# Reshaping an antibody against a molybdopterin synthase sulfur carrier subunit

An arginine on one of the target's helices sits at the center of this site, ringed by the antibody's CDR-H3 loop. The target is the molybdopterin synthase sulfur carrier subunit of an unclassified Spirochaetota bacterium, and the binder is an antibody Fv. Every structure here is computed, and every gain, loss or tie is an estimate rather than a measurement.

Target: MKITIKTFASLRDAAGFDEKEIIVPEGITIDEVVRRLSVSFEGLAARKGSLLYAVNEEYARPDTVLAEGDILAMFPPVSGG

Starting Fv: VH: EVQLVESGGSVVQPGRALRLSCAASGITLSDYIMYWVRQAPGKGLEWLGYILSGGDRTYYADSVKGRFTISRDNSKNTLYLQMNSLRIEDTAVYYCAKDFVDEGSSFFHMDVWGQGTTVTVSS VL: QSVLTQPRSVSGSPGQSVTISCTGTSSDGRSLGVVSWYQQHPGKAPKFMIYDDSNRPSGVPDRFSGSKSGNTASLIISGLQAEDEADYYCSSVGSGDTVVFGGGTQLTVL

This is the structural model for those sequences.
């Protein structure tokens, strides 16, 4: 299935992109996608435990199952925590 | 250097079971989707299934679903293919392959392949 | 995508260009997914040649290129060399996370 990944703020530099479409396995979760990206992007690997996620502009937990056409947004943690 | 080495291929009778191994070096196996692919003598490549990174979730081709099981042992950095109820048409060279993960590429690209292990099913 | 159709064989002379096609049958109305290409010499494992339709992995000569239009992907080999004589397979993902290979194309360099 096709999804879109968006990175924000300092994650753009860590990931090397701000928006990208990729083909992923059906039934994949956010944390499975992030694990794969962390292999390619060391700056992302160092931060993955503190990242925030949204799917289609709604806050999402790492175990959220993605669907065809979903937009996964990735954010660094807010200031203070 | 990334290397994959398959082993466990042999000559077996129909109805028997066989387990293949794929030993990885130069990578941590659990970081990658891993694939099994076979090639019957004089035929093309046939994908058999994959195991997702980080966990035990697996997917199979219809031709082997219910008979073959993919697993891995992360402490040994080794991928397995358990083949049950073997048939003559399972005769092939069996390859393991690694998912390509460069630059946020899409899934389902196989960049590193082993040299293969041969399974012959005959009476 | 349950079938990827490739020509059984193609041939060319050294220095020429050849094109190997890969056409998907879309039984569920979906477009051909991302395509990869693999080279296989006799008795050897497949070698990764093209990913994401048109990208070359490191170490693959730039005389190999890929493209996709509609349900047809193409591998183009320019400046043909004797070492390019091999079997070539396309691969894509179908519905239900099935990965499919084409039937393979035997390239002969004459």

Numbering runs sequentially along each chain. Antibody residues are marked heavy or light, and unmarked residues belong to the target. The central arginine is R36, with E32, R35 and V39 on the same helical face and the I23–P25 stretch alongside. Each step applies two swaps to the baseline, the best design so far.

## 1. Heavy E103R and light G33P

Heavy E103, in CDR-H3, hydrogen-bonds to K20 through its backbone, while light G33 has no steady partner. The pair is predicted to be helpful and becomes the baseline. The arginine lies against A15 and the proline against I23, though heavy L52 leaves P25. Proline may also stiffen CDR-L1, but neither swap can be credited alone.

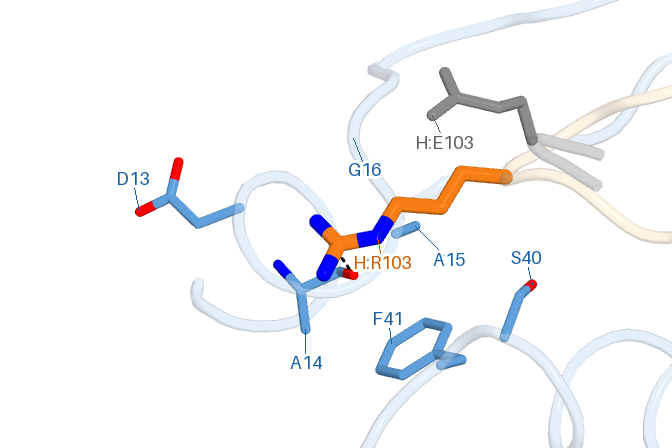
Heavy E103R near A14, A15 and S40, with the old side chain gray, the new one orange and target residues blue. Each close-up shows one of several predicted models, with close polar atoms joined by dashes; a bond that most other predictions lack is treated as absent in the text.

## 2. Heavy V101I and heavy R103K

Heavy V101 rests against R36 and V39, and heavy R103 against A15. These swaps are predicted to be harmless, with no real gain, so the baseline stays. Isoleucine keeps valine's partners, and the lysine's backbone bonds to K20 and S40. Both preserve their chemical class, which probably explains the tie.

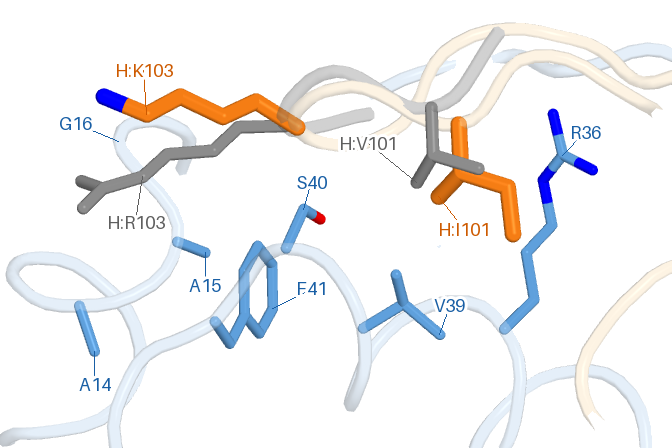
Heavy R103K and V101I beside A15, R36, V39 and S40.

## 3. Heavy D99P and heavy R103Q

Heavy D99 forms a salt bridge with R36, and heavy R103 touches A15. Replacing them is predicted to be very harmful. The complex cannot be placed reliably, so there are no new contacts to read. Proline removes the charge facing R36 and constrains the loop, either of which could matter.

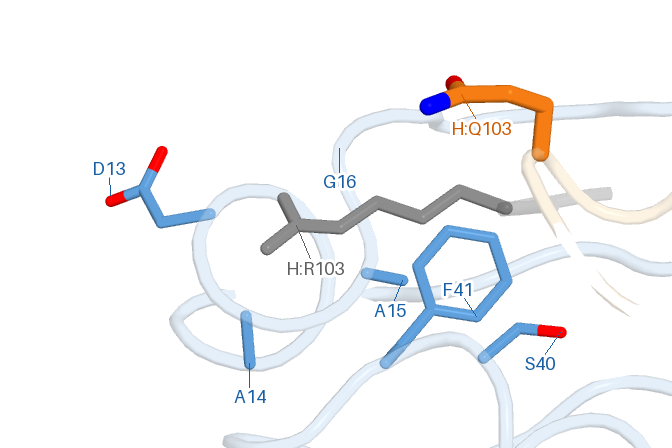
Heavy R103Q with A14, A15 and S40.

## 4. Heavy F100D and heavy S106W

Both old residues hydrogen-bond to R36 through their backbones, and heavy S106 also nestles against I23 and bonds to its backbone. The result is predicted to be strongly harmful. The aspartate hardly reaches R36. Tryptophan finds I22, L37 and F41, but the I23 contacts of heavy 106 and F107 vanish, suggesting that its bulk displaces the loop.

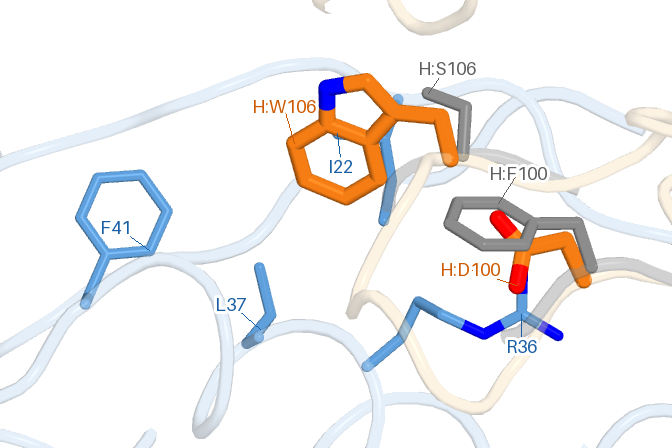
Heavy S106W and F100D near I22, R36, L37 and F41, with the old binder laid onto the new pose.

## 5. Heavy S53R and heavy G104K

Heavy S53 only grazes R35, and heavy G104 skims F17, K20 and I22. Together the swaps are predicted to be harmful. The arginine presses against R35, while the lysine meets F17 and K20 and bonds to the G16 backbone. Each puts positive charge near a basic target residue, which may outweigh the added contact.

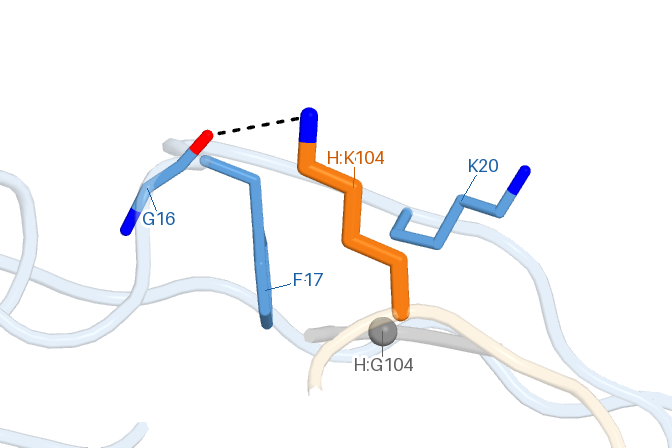
Heavy G104K beside G16, F17 and K20.

## 6. Heavy Y32R and heavy S106T

Heavy Y32 leans on V39, and heavy S106 links I23 and R36. This step is predicted to be severely harmful. The arginine finds no lasting partner, and threonine keeps only the backbone bond to R36. Heavy F107 again lets go of I23, so even one extra methyl at heavy 106 may be too much.

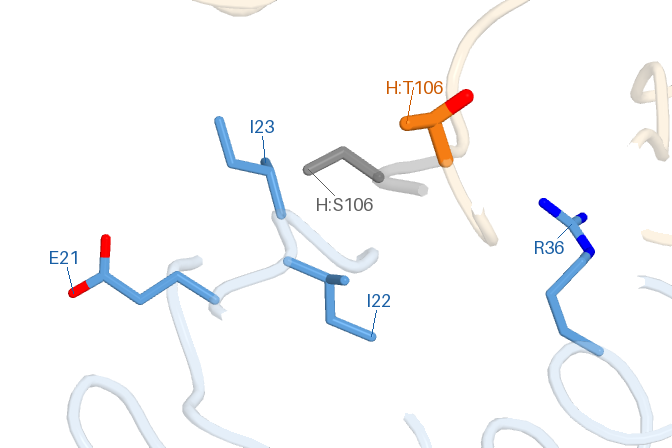
Heavy S106T with I22, I23 and R36.

## 7. Heavy D99L and light P33F

Here the swaps replace the aspartate paired with R36 and the proline touching I23. They are predicted to be very harmful, and no trustworthy pose emerges. Leucine cannot balance the arginine's charge, a loss shared with step 3, though the bulky phenylalanine may contribute.

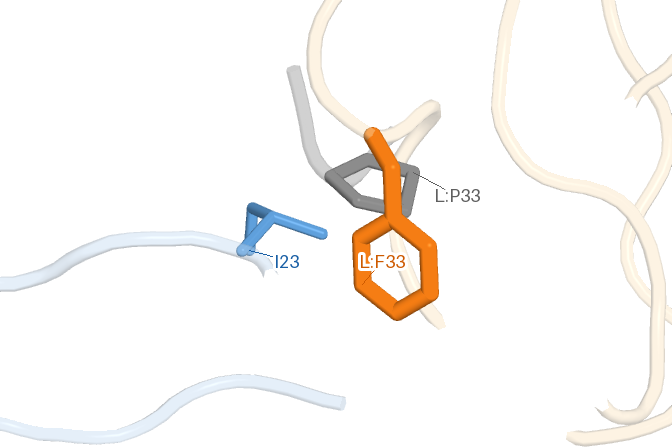
Light P33F next to I23.

## 8. Heavy S105I and heavy S106R

Both serines offer backbone hydrogen bonds to R36, and heavy S106 also holds I23. Enlarging them is predicted to be highly harmful. Isoleucine reaches K20, I22 and L37, but heavy 105 and F100 lose their bonds to R36, and heavy 106 and F107 lose theirs to I23. The new packing seems a poor trade for that network.

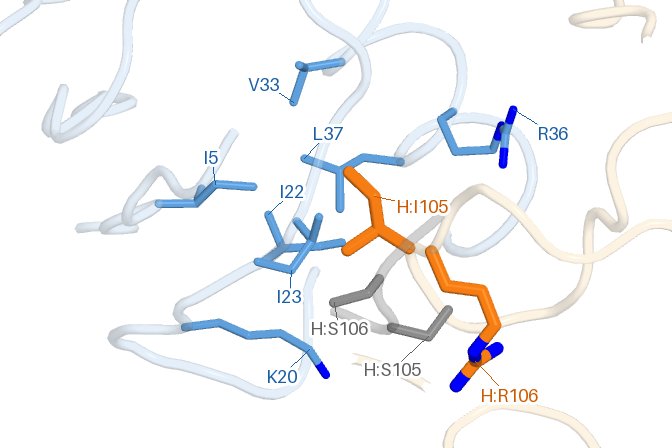
Heavy S105I and S106R among K20, I22, I23, R36 and L37.

## 9. Heavy S106P and heavy F108L

Heavy S106 bonds to I23 and R36, and heavy F108 covers I23, V24 and P25. The combination is predicted to be very harmful. The modelled complex is too uncertain to interpret. Proline lacks both serine's hydroxyl and a backbone NH, while leucine offers less surface than phenylalanine.

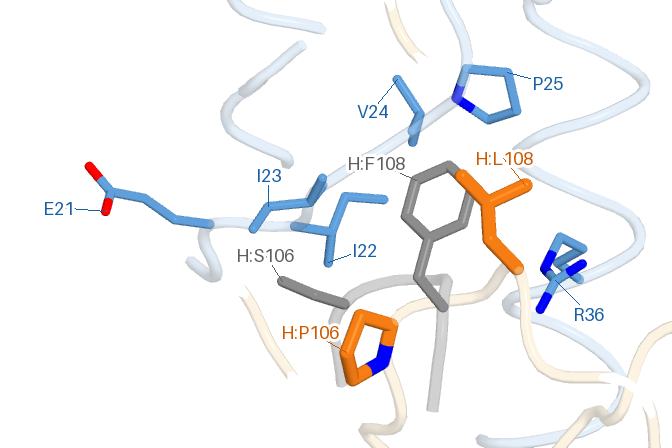
Heavy S106P and F108L along I23, V24, P25 and R36.

## 10. Heavy G54L and light D97N

Heavy G54 just brushes R35. Light D97 touches P25 and E26 and bonds to the E26 backbone, with the two acids close together. These swaps are predicted to be helpful and enter the baseline. Leucine lies across D31, E32 and R35, and asparagine keeps the aspartate's contacts without its charge. Better packing and relieved repulsion are both plausible causes.

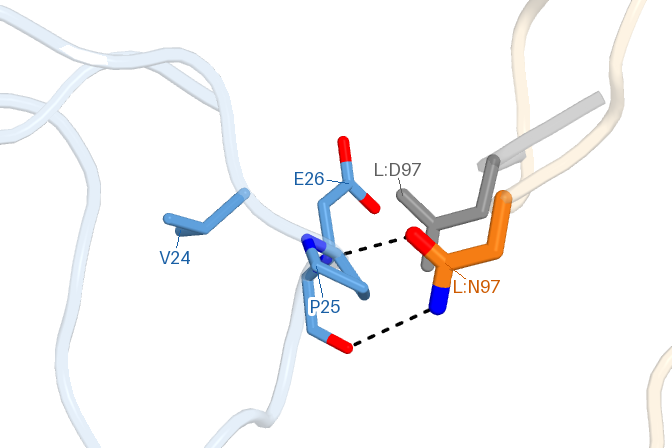
Light D97N beside V24, P25 and E26.

## 11. Heavy Y32T and heavy F107Y

Heavy Y32 contacts V39. Heavy F107 pairs backbones with I23 and sits among V24, P25, I28 and R36. The change is predicted to be harmless but no improvement, and is not kept. Tyrosine preserves those contacts, while threonine gives up V39. That loss looks affordable, pointing to heavy S106T as the likelier problem in step 6.

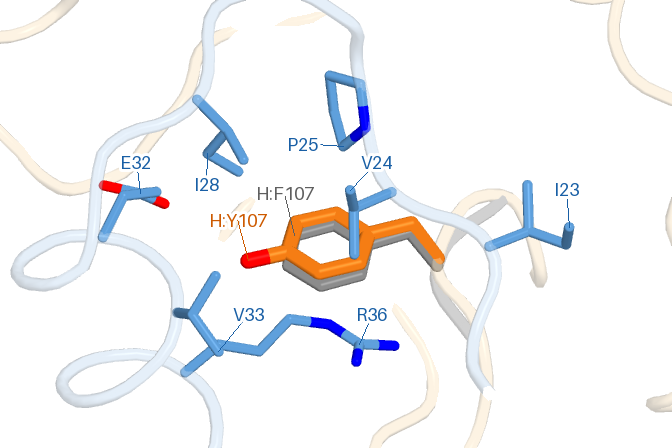
Heavy F107Y among I23, V24, P25, I28 and R36.

## 12. Heavy D102S and heavy S105E

Heavy D102 is scarcely in contact with S40, and heavy S105 hydrogen-bonds to R36. The pair is predicted to be harmful. The new serine's backbone bonds to S40 and the glutamate forms a salt bridge with R36, while heavy R57 loses its bridge to E32. These contacts do not clearly explain the drop.

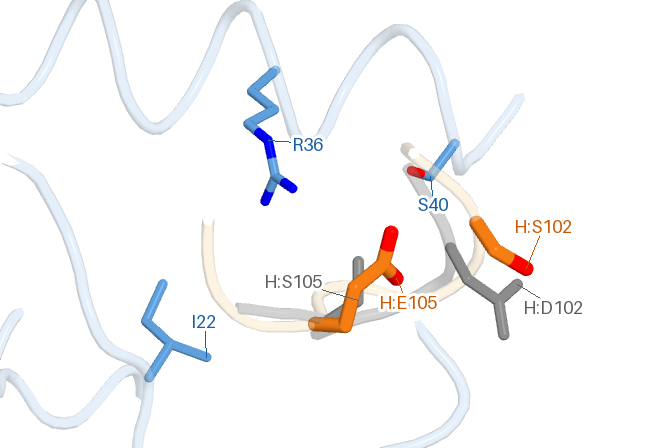
Heavy S105E and D102S near I22, R36 and S40.

## 13. Heavy D102G and heavy G104N

Heavy D102 lies at the edge of S40, and heavy G104 lightly touches F17, K20, I22 and L37. This step is predicted to be harmful as well. The new glycine's backbone bonds to S40, and asparagine meets F17 and K20. Despite those gains, the loop may need glycine's flexibility at heavy 104, or the aspartate that step 12 also removes.

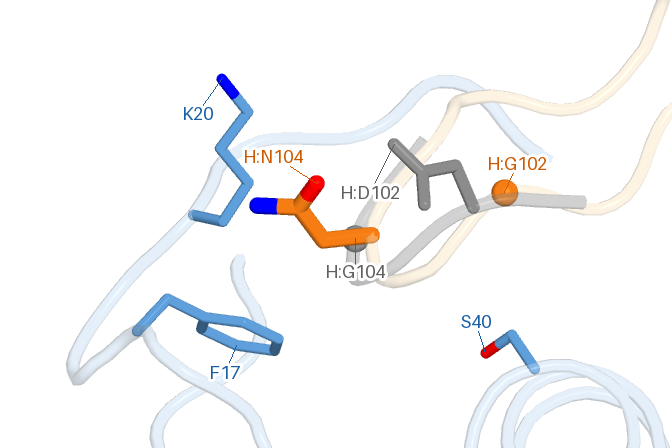
Heavy G104N and D102G with F17, K20 and S40.

## 14. Heavy D31E and light R30K

Heavy D31 forms a salt bridge with R35, and light R30 has no consistent target contact. Both swaps together are predicted to be harmless, leaving the baseline unchanged. Glutamate only grazes R35 and V39, and the lysine stays clear of the target. The bridge appears dispensable, perhaps offset by a new backbone bond from heavy S53 to R35.

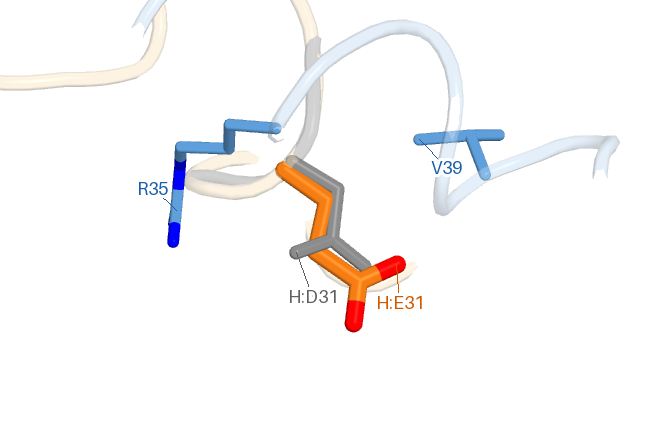
Heavy D31E near R35 and V39.

## 15. Heavy S53I and heavy F108W

Heavy S53 hardly meets R35, while heavy F108 spans I23, V24 and P25. Enlarging both is predicted to be helpful, and this becomes the baseline. Isoleucine lies against R35 and R36, heavy I53 and L54 make backbone bonds to E32, and tryptophan covers the same patch as before. Closer nonpolar packing may outweigh the losses, which include heavy R57's salt bridge and light P33's contact with I23.

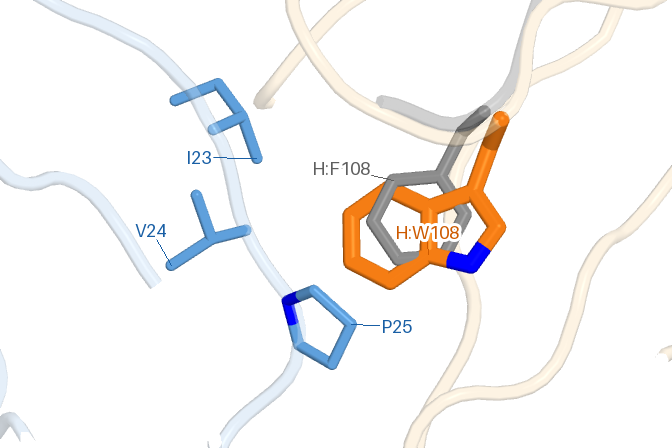
Heavy F108W over I23, V24 and P25.

## 16. Heavy I53L and heavy R103Y

Heavy I53 touches R35 and R36 and bonds to E32. Heavy R103 rests on A15, with hydrogen bonds to A14 and S40. Exchanging them is predicted to be harmful. Leucine retains both arginine contacts, but heavy 52–54 release E32, and tyrosine makes only a backbone bond to K20. Isoleucine's branching may seat CDR-H2 better, though the lost heavy R103 contacts could matter as much.

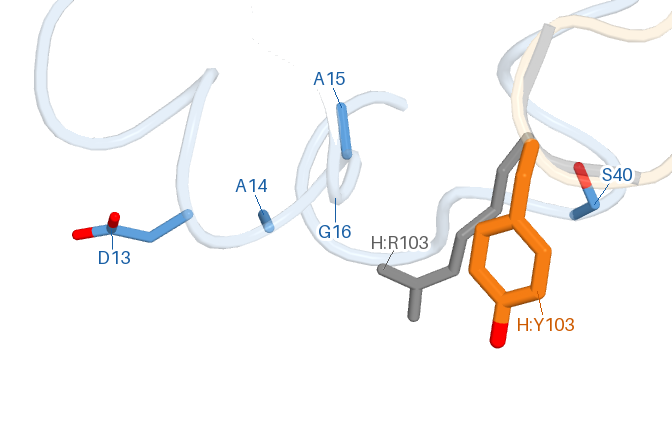
Heavy R103Y beside A14, A15 and S40.

## 17. Heavy S30T and heavy D99S

Heavy S30 sits at the fringe of R35, and heavy D99 pairs with R36. The swaps are predicted to be strongly harmful. Threonine gains a backbone bond to R35, but the serine has no steady target contact. As in steps 3 and 7, losing the aspartate's salt bridge is the likeliest cause.

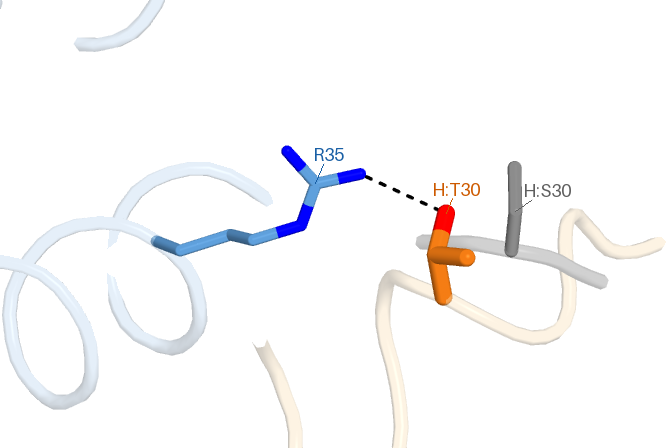
Heavy S30T next to R35.

## The final design

The best design comes from step 15 and carries heavy S53I, G54L, E103R and F108W, plus light G33P and D97N. It is predicted to be far better than the start, with a confidently modelled interface.

Final Fv: VH: EVQLVESGGSVVQPGRALRLSCAASGITLSDYIMYWVRQAPGKGLEWLGYILILGDRTYYADSVKGRFTISRDNSKNTLYLQMNSLRIEDTAVYYCAKDFVDRGSSFWHMDVWGQGTTVTVSS VL: QSVLTQPRSVSGSPGQSVTISCTGTSSDGRSLPVVSWYQQHPGKAPKFMIYDDSNRPSGVPDRFSGSKSGNTASLIISGLQAEDEADYYCSSVGSGNTVVFGGGTQLTVL

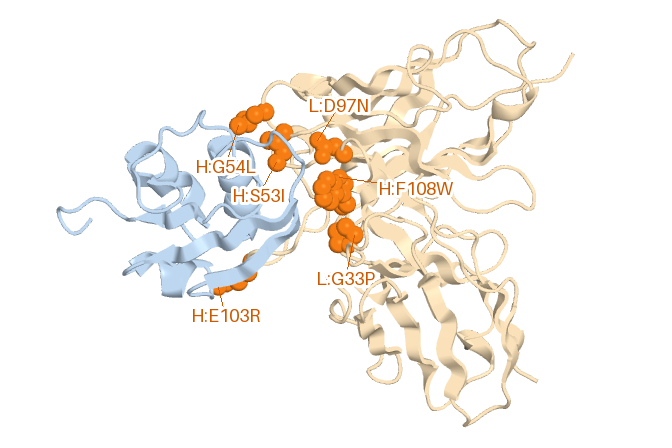
The final complex, with the target pale blue, the binder pale orange and side chains that differ from the start as orange spheres.

## What this target wants

The predictions favor an aspartate at heavy 99 facing R36, supported by backbone bonds from heavy F100, S105 and S106. They also favor serine at heavy 106, where it and heavy F107 hold the I23 backbone. Every design replacing heavy D99 or S106 fares far worse, although each carries a second swap.

Around that core, the favored side chains are aromatics at heavy 107 and 108 over V24 and P25, isoleucine and leucine at heavy 53 and 54 against the helix, and neutral asparagine at light 97 beside E26. Heavy 103 does best with a long basic residue. Heavy 31, 32 and 101 appear more forgiving.

The predictions argue against adding positive charge beside R35, enlarging heavy 104–106 or removing heavy D102, though paired swaps leave the blame uncertain. Extra contacts do not appear to compensate for disturbing the bonds to R36 and I23.